# Mutations in an antibody Fv against CobU

The antibody covered a patch of CobU, a cobalamin biosynthesis protein from Eubacteriales, that ran from a loop near the N-terminus, along an arginine-bearing helix, to a short strand flanked by acidic residues. A segment near the C-terminus formed one edge of the patch.

Target sequence, possibly a single domain of the protein: MELIIGGAYQGKLRYVRKKFNLNDEEILFCNEQNPEGKRAVCGFHLLVRQWLVDGLIPLEETRKISAEIIICDEIGNGIVPMDSFERQWREECGRCCTALAKKADTVTRIFCSLPTKIKG

Starting Fv: VH: QVQLVESGGGLVKPGGSLRLSCAASGFTFSHYFMTWIRQAPGQGLEWVSYINNTGSDIYYADSVKGRFTISRDNAKNSLFLQMNSLRVEDTAVYYCARSDDSMVFDVWGQGTTVTVSS VL: DIQMTQSPSSLSASVGDRVTITCRASQSIDYFLNWYQQKPGKAPKLLIYAASSLESGVPSRFSGSGSGTDFTLTISSLQPEDFATYYCQQNFRPDSITFGQGTRLEIK

Predicted structure:
Amino acid sequence: MELIIGGAYQGKLRYVRKKFNLNDEEILFCNEQNPEGKRAVCGFHLLVRQWLVDGLIPLEETRKISAEIIICDEIGNGIVPMDSFERQWREECGRCCTALAKKADTVTRIFCSLPTKIKG
Amino acid sequence: QVQLVESGGGLVKPGGSLRLSCAASGFTFSHYFMTWIRQAPGQGLEWVSYINNTGSDIYYADSVKGRFTISRDNAKNSLFLQMNSLRVEDTAVYYCARSDDSMVFDVWGQGTTVTVSS
Amino acid sequence: DIQMTQSPSSLSASVGDRVTITCRASQSIDYFLNWYQQKPGKAPKLLIYAASSLESGVPSRFSGSGSGTDFTLTISSLQPEDFATYYCQQNFRPDSITFGQGTRLEIK
């Protein structure tokens, strides 16, 4: 499993499409249904948000993801949110991404479309 | 086979309105950000507006805020620009372009011409 | 807004010449700089993204370099089909997208 992280607007998806030669049908976006049969998940941080809204436990749902590639925004940077739900989401994304990083064969951070290998 | 085709350009008087369309094909439209970029006659490129893949985030250049409205219909693979209160300085070729979330414009249409003249 | 200033505004060169075009940002934009080619009557075409990454299908004679405020597009051996106007574009922030004013390249 390949974990791709970085801030919003950094070109993570452009990198993944090129590196792994993915077509659009192979990629699940956060606004789409069931991840079954997809090679890549884009917007994992938004899946975490939806799981919190649905009253699910994000760490448990994370273990059900069988995608080869997971793309996630790093949302723990910058100003701490005032809203308690936004803080919870930020914390849960950190926990889920840490769990994914321990499990992943590689972890790559994208900045300005430029990859930096963190693990692997 | 990835293609963007703009339409809806024309001649309009100052203060008038016009609606541009952009038809997309050959890719999963709902996975991409969409952008309008314009070019006045003999001038450079000017970013106008973009809309994210779901329509939840929208940004405008200051020169068009309050007058232009970007929208998309993912079911019809279509991008739109509603232009109200048109001014002579809005005269340009209007391009639609696609990008990922990084705002790198890898596919462009051929443009549609808007002329605002009394 | 982040202002992008290109130099020169125009230049003429011969086939086979090495050509450089520069782009300067009014503040640091890290590597958030892209280059486009526009031929007369046509839409722009992406050449370089992230300052130095070559877009698929773009000839290897095109290259980009730089970071921060100063960036360069280089054509190592000018070809007749390279007659065009070249634009830099910054994508540093999601709410501010700006292009350079363009550099017109004429072939002697």

All structures and outcomes came from computation, and no binding was measured at the bench. Numbering is sequential along each chain. Antibody residues are labelled heavy or light, and all others belong to the target.

At the start, heavy CDR-H1 lay against Asp24, Ile27, Phe29 and Glu32, while CDR-H3 met Tyr9 and Arg14. The light chain covered Phe111 to Leu114 and also reached Arg14 and Lys18. Each step was compared with the parent, meaning the best design up to that point.

## Step 1: arginine for heavy Tyr59, alanine for heavy Ser102

Arginine in place of heavy Tyr59 (CDR-H2), with alanine in place of heavy Ser102 (CDR-H3), left predicted binding unchanged. The tyrosine had only grazed Tyr9, and the arginine found no lasting partner. Alanine, like serine, sat loosely beside Tyr9, Gln10 and Gly11. Neither original side chain had engaged the target much, which may explain the indifference. The parent was kept.

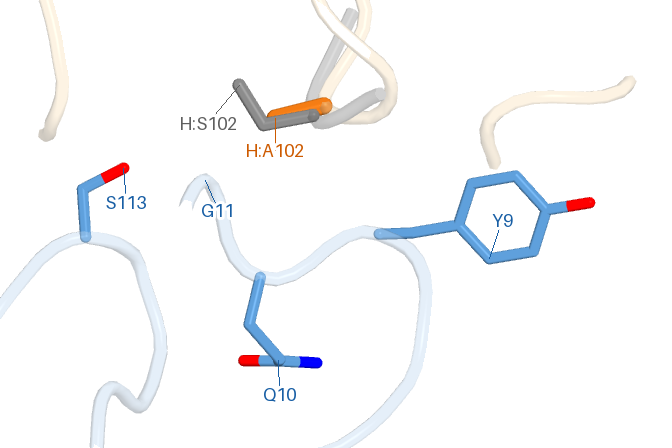
Alanine in place of heavy Ser102 near Tyr9, Gln10, Gly11 and Ser113, with the old side chain gray, the new one orange and target residues blue. Only one of the repeated predictions is pictured each time, with dashes for its possible hydrogen bonds; some don't hold up in repeat predictions, and the text doesn't count them.

## Step 2: lysine for heavy Thr28

Lysine in place of heavy Thr28, in CDR-H1, was predicted to be harmless. It retained the backbone hydrogen bond and packing with Asp24, but traded threonine's side-chain hydrogen bond for a salt bridge to Glu32. Its charge also came close to Lys38, so gains and costs plausibly cancelled. The mutation was not adopted.

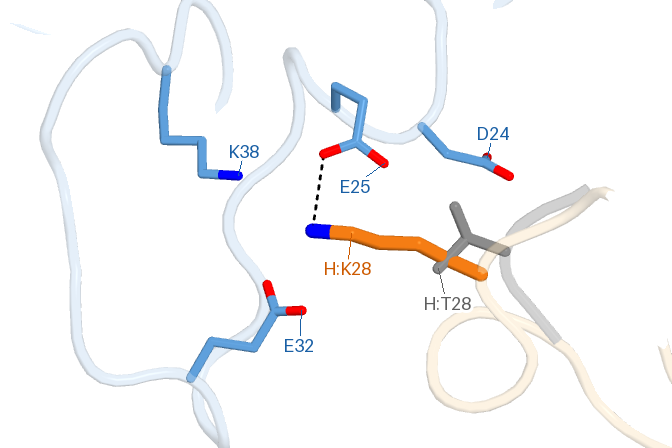
Lysine in place of heavy Thr28, with Asp24, Glu25, Glu32 and Lys38.

## Step 3: tyrosine for heavy Phe33, serine for light Leu54

With tyrosine in place of heavy Phe33 (CDR-H1) and serine in place of light Leu54 (CDR-L2), predicted binding stayed about level. Phenylalanine had rested against Tyr9, whereas tyrosine only brushed it, suggesting that this ring contact was dispensable. Light position 54 remained marginal to Lys18. Neither mutation was retained.

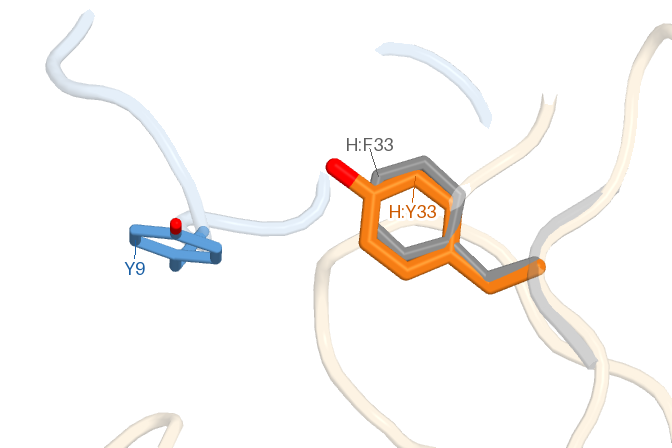
Tyrosine in place of heavy Phe33, beside Tyr9.

## Step 4: methionine for heavy Phe27, glutamate for heavy Asp106

Methionine in place of heavy Phe27 (CDR-H1) and glutamate in place of heavy Asp106 (CDR-H3) improved predicted binding. Heavy position 27 hardly met Asp24 in either form. The aspartate had paired with Arg14, and glutamate, longer by a methylene, reached Arg17 as well. Light Glu55 also gained a salt bridge to Lys18, while light Tyr49 lost its hydrogen bond there.

Better pairing with the basic helix was a plausible cause, although the two mutations were not separated. Both passed into the new parent.

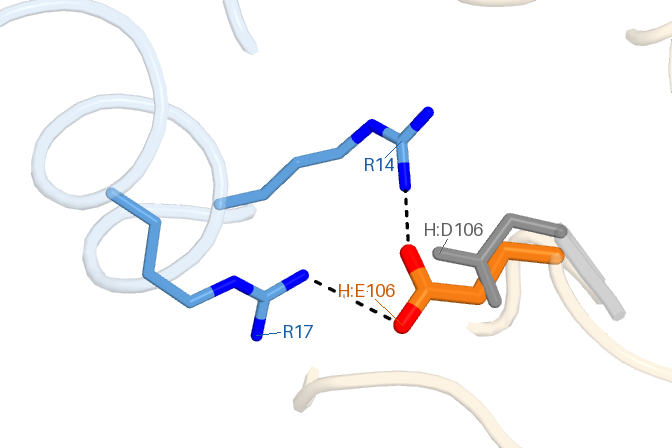
Glutamate in place of heavy Asp106, with Arg14 and Arg17.

## Step 5: tryptophan for heavy Tyr32, asparagine for heavy Asp101

Tryptophan in place of heavy Tyr32 (CDR-H1), together with asparagine in place of heavy Asp101 (CDR-H3), was predicted to be very harmful. The tyrosine had lain against Arg17 and Asp24, hydrogen bonding to the latter. The aspartate had leaned on Tyr9 and accepted hydrogen bonds from the Tyr9 and Gly11 backbone.

The variant could not be placed reliably, so its contacts were unknown. A bulkier ring without a hydroxyl, or a neutral amide facing backbone NH groups, could each have been responsible. The parent stood.

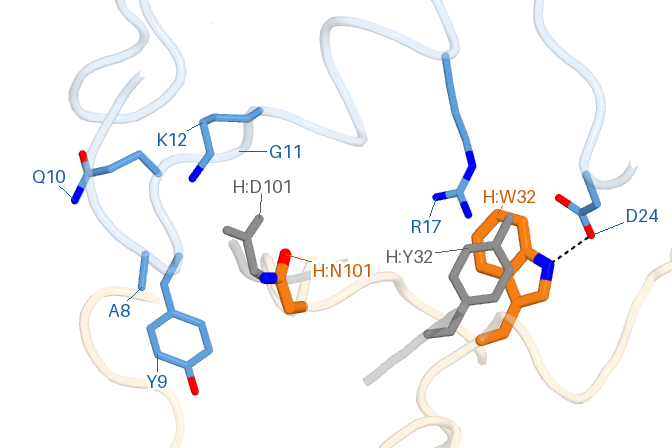
Asparagine in place of heavy Asp101 and tryptophan in place of heavy Tyr32, with Ala8 to Lys12, Arg17 and Asp24.

## Step 6: proline for heavy Asp101

Proline in place of heavy Asp101 sharply reduced predicted binding. Again the modelled placement was too uncertain to interpret. Proline could not supply the aspartate's hydrogen bonds to the Tyr9 loop, and its ring may also have distorted CDR-H3. It was discarded.

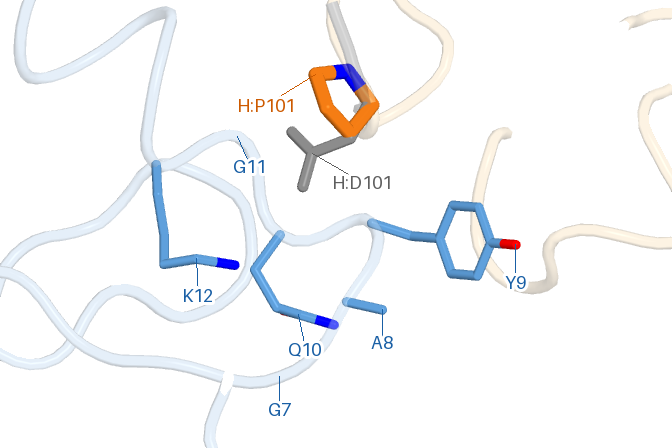
Proline in place of heavy Asp101, laid onto the parent's pose, with Gly7 to Lys12.

## Step 7: aspartate for heavy Ser102

Aspartate in place of heavy Ser102 was predicted to be helpful. Serine had merely skirted the Tyr9 loop and Arg14, but aspartate settled against Gly11 and formed a salt bridge with Arg14. Nearby, heavy Asp100 gained a salt bridge to Arg17, and heavy Val104 a backbone hydrogen bond to Arg14.

Heavy Phe33 lost its packing with Tyr9, and heavy Asp101 its hydrogen bond to that residue. The closer pairing of an acidic loop with a basic helix apparently outweighed those losses. This design became the parent.

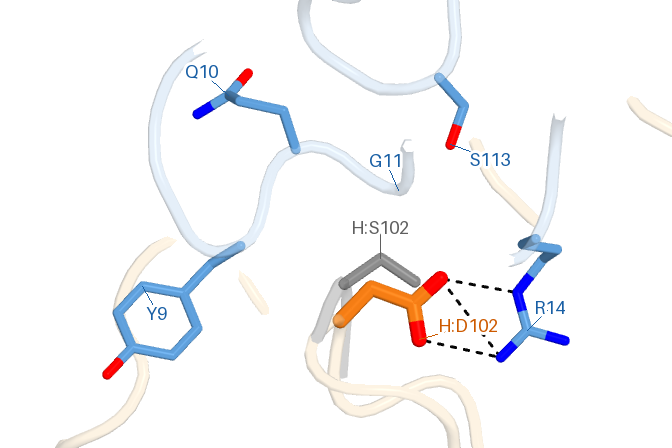
Aspartate in place of heavy Ser102, with Tyr9, Gln10, Gly11, Arg14 and Ser113.

## Step 8: arginine for heavy Tyr50 and light Tyr31

Predicted binding improved with arginine in place of both heavy Tyr50 (CDR-H2) and light Tyr31 (CDR-L1). Heavy position 50 went from no persistent contact to a glancing one with Tyr9. Light Arg31 lay against Cys112 and Leu114 as the tyrosine had, something arginine's long aliphatic stem allows. These contacts did not explain the gain, and neither mutation could be credited alone. Both were carried forward.

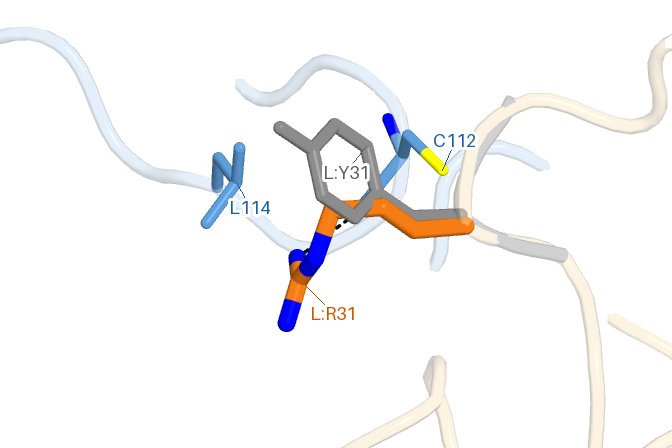
Arginine in place of light Tyr31, with Cys112 and Leu114.

## Step 9: aspartate for heavy His31, serine for heavy Asp102

Aspartate in place of heavy His31 (CDR-H1), combined with serine in place of heavy Asp102, greatly reduced predicted binding. The histidine had nestled against Ile27 and Phe29 and hydrogen bonded to Glu32. No dependable model of the variant complex emerged. An aspartate there would presumably have covered less nonpolar surface and repelled Glu32, while serine removed a charged partner for Arg14. The parent was unchanged.

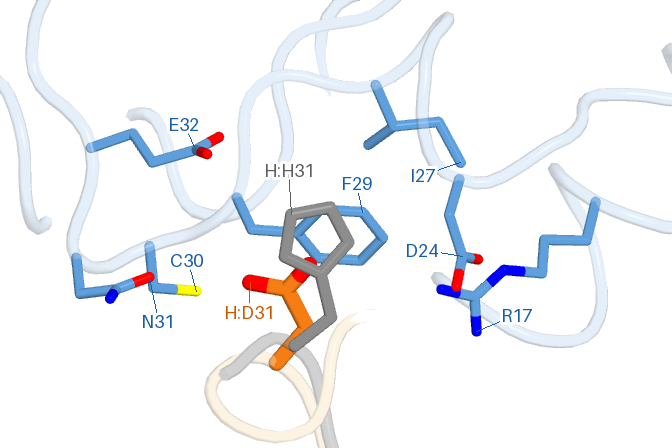
Aspartate in place of heavy His31, with Arg17, Asp24, Ile27 and Phe29 to Glu32.

## Step 10: lysine for heavy Ser30

Lysine in place of heavy Ser30, in CDR-H1, was predicted to be strongly harmful. Serine had scarcely reached Glu32, and lysine made a salt bridge with it, but neighbouring heavy His31 lost contact with Ile27. An exposed ion pair may have been poor compensation for that packing, though the contacts did not fully account for so large a drop. Serine stayed.

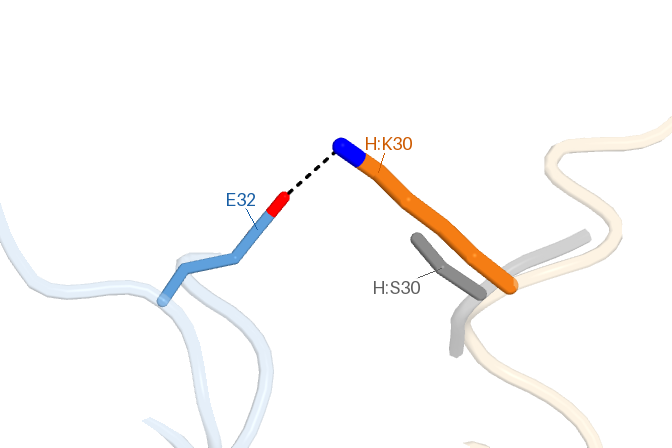
Lysine in place of heavy Ser30, beside Glu32.

## Step 11: leucine for heavy Phe33, asparagine for heavy Asp101

Predicted binding fell steeply with leucine in place of heavy Phe33 and asparagine in place of heavy Asp101. Leucine gave up an already faint contact with Tyr9, while asparagine still rested on that ring.

The larger changes lay elsewhere: heavy Asp100 lost its salt bridge to Arg14, heavy Asp102 left Gly11, and heavy His31 left Ile27. Heavy Asp101 may have helped to position its loop, but an effect of the leucine could not be excluded. Both mutations were dropped.

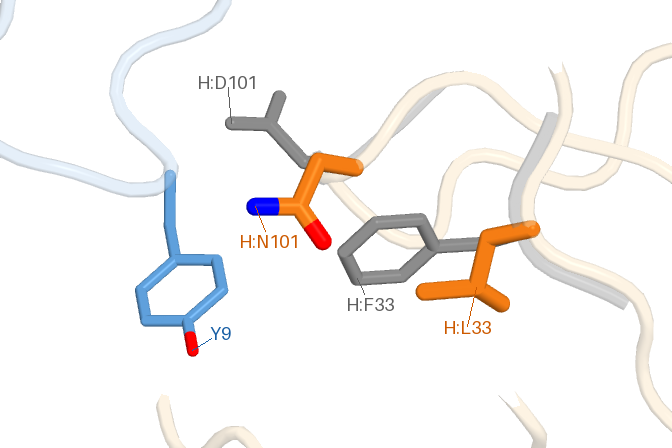
Asparagine in place of heavy Asp101 and leucine in place of heavy Phe33, with Tyr9.

## Step 12: arginine for heavy His31, aspartate for heavy Glu106

Arginine in place of heavy His31 and aspartate in place of heavy Glu106 were together predicted to be very harmful. Arginine kept the Phe29 contact, paired with Glu32 and hydrogen bonded to the Asp24 and Ile27 backbone. However, it lacked histidine's packing against Ile27 and brought a positive charge near Lys38.

The aspartate still paired with Arg14, as glutamate had, though heavy Asp100 lost its hydrogen bond to that residue's backbone. Either mutation could have contributed, and the parent was retained.

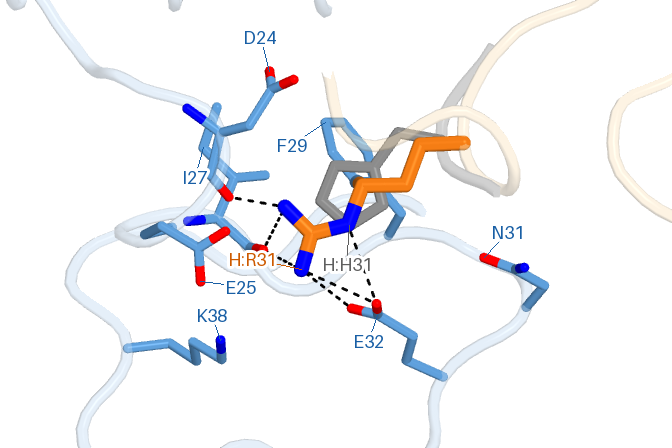
Arginine in place of heavy His31, with Asp24, Glu25, Ile27, Phe29, Asn31, Glu32 and Lys38.

## Step 13: arginine for heavy His31, serine for light Asp30

Pairing arginine in place of heavy His31 with serine in place of light Asp30 (CDR-L1) left predicted binding much reduced. The serine sat against Cys112, which aspartate had only skimmed. Arginine again exchanged Ile27 packing for a Glu32 salt bridge near Lys38, and heavy Asp102 slipped off Gly11. The repeated pattern cast suspicion on the arginine without isolating it. Neither mutation was kept.

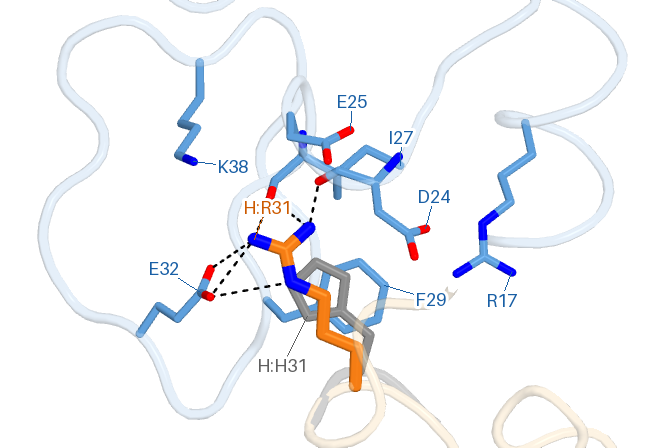
Arginine in place of heavy His31, with Arg17, Asp24, Glu25, Ile27, Phe29, Glu32 and Lys38.

## Step 14: glutamate for heavy Asp100

Glutamate in place of heavy Asp100, in CDR-H3, reduced predicted binding. It preserved the Leu13 contact, the hydrogen bond to the Arg14 backbone and the Arg17 salt bridge. Yet it lay against Arg14 without forming aspartate's salt bridge there. Since the charge was the same, the shorter side chain probably fitted the two arginines better. Aspartate remained.

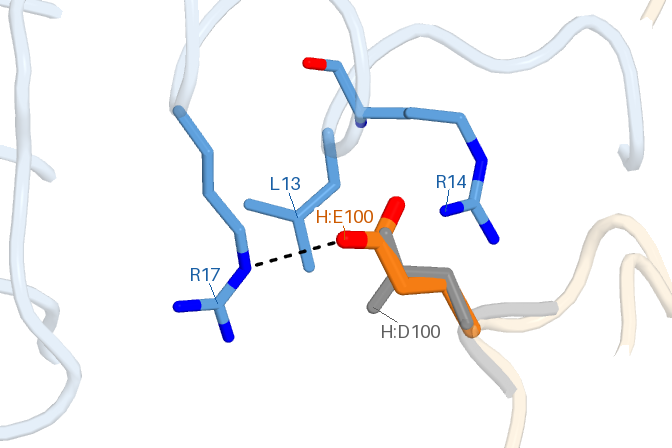
Glutamate in place of heavy Asp100, with Leu13, Arg14 and Arg17.

## Step 15: arginine for heavy His31, serine for heavy Asp102

Arginine in place of heavy His31, with serine in place of heavy Asp102, was predicted to be severely harmful. Arginine again paired with Glu32 and lacked the Ile27 packing. This time it stayed clear of Lys38, so that repulsion could not be the general explanation. Serine lost the Arg14 salt bridge, and heavy Asp100 lost its bridges to Arg14 and Arg17. Both loops had thus given up contacts, and the parent stood.

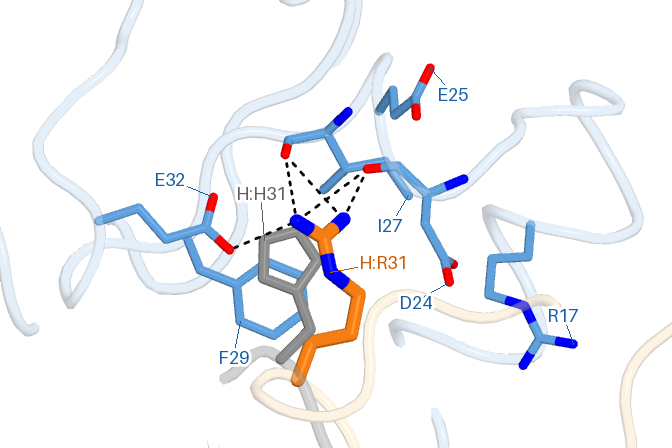
Arginine in place of heavy His31, with Arg17, Asp24, Glu25, Ile27, Phe29 and Glu32.

## Step 16: glutamine for heavy Tyr32

Predicted binding was reduced by glutamine in place of heavy Tyr32. The tyrosine had both packed and hydrogen bonded with Arg17 and Asp24, whereas glutamine only grazed Asp24. A flexible amide seemed unable to replace the ring and its hydroxyl, even though heavy Glu106 regained a salt bridge to Arg17. Tyrosine was kept.

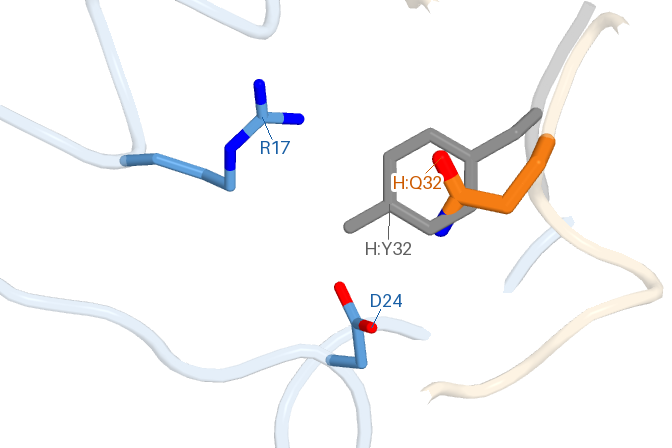
Glutamine in place of heavy Tyr32, with Arg17 and Asp24.

## Step 17: lysine for heavy Thr28, serine for heavy Asp102

Lysine in place of heavy Thr28 and serine in place of heavy Asp102 left predicted binding essentially unchanged. Lysine preserved the Asp24 contacts and added salt bridges to Glu25 and Glu32, despite nearby Lys38. Serine again cost the arginine salt bridges of heavy positions 100 and 102.

The lysine may have offset that loss. Because serine was tolerated here, the heavy His31 mutations became the likelier cause of the large drops in steps 9 and 15. The parent was not replaced.

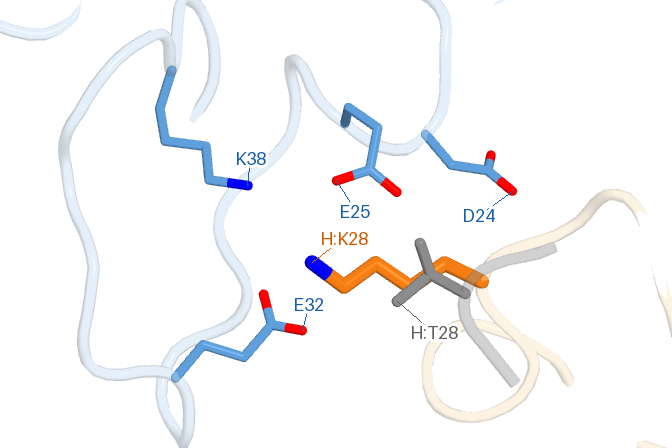
Lysine in place of heavy Thr28, with Asp24, Glu25, Glu32 and Lys38.

## The resulting design

The best design was the one from step 8, carrying heavy Met27, Arg50, Asp102 and Glu106, and light Arg31. Its predicted binding was greatly improved over the start, and its interface was modelled with confidence.

Final Fv: VH: QVQLVESGGGLVKPGGSLRLSCAASGMTFSHYFMTWIRQAPGQGLEWVSRINNTGSDIYYADSVKGRFTISRDNAKNSLFLQMNSLRVEDTAVYYCARSDDDMVFEVWGQGTTVTVSS VL: DIQMTQSPSSLSASVGDRVTITCRASQSIDRFLNWYQQKPGKAPKLLIYAASSLESGVPSRFSGSGSGTDFTLTISSLQPEDFATYYCQQNFRPDSITFGQGTRLEIK

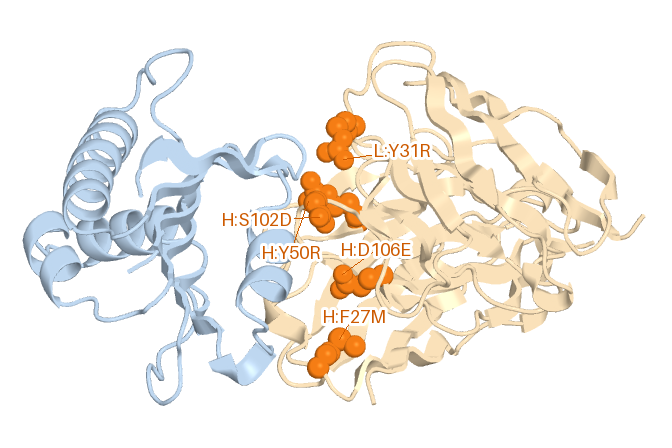
The whole final complex, with the target pale blue, the antibody pale orange and side chains that differ from the start as orange spheres.

## What the predictions favored on this surface

The predictions favored an acidic CDR-H3 facing Arg14 and Arg17. Aspartate suited heavy position 100 better than glutamate, and heavy position 102 better than serine. Heavy Glu106 paired with Arg14, although its benefit was never isolated. Heavy Asp101 was best left against Tyr9, since proline alone and both asparagine combinations fared badly.

In CDR-H1, the preference was for rings with polar groups: heavy His31 across Ile27, Phe29 and Glu32, and heavy Tyr32 between Arg17 and Asp24. Heavy position 28 held Asp24 through its backbone and accepted threonine or lysine. On the light chain, Arg31 and Phe32 covered Cys112, Tyr49 met Arg14, and Pro94 met Tyr9.

The predictions argued against lysine at heavy position 30, replacing heavy Tyr32, and a charged residue at heavy position 31, though the last was only tried in combinations. A new salt bridge to Glu32 never brought a predicted improvement, and every modelled variant in which heavy position 31 lost its packing against Ile27 fared much worse.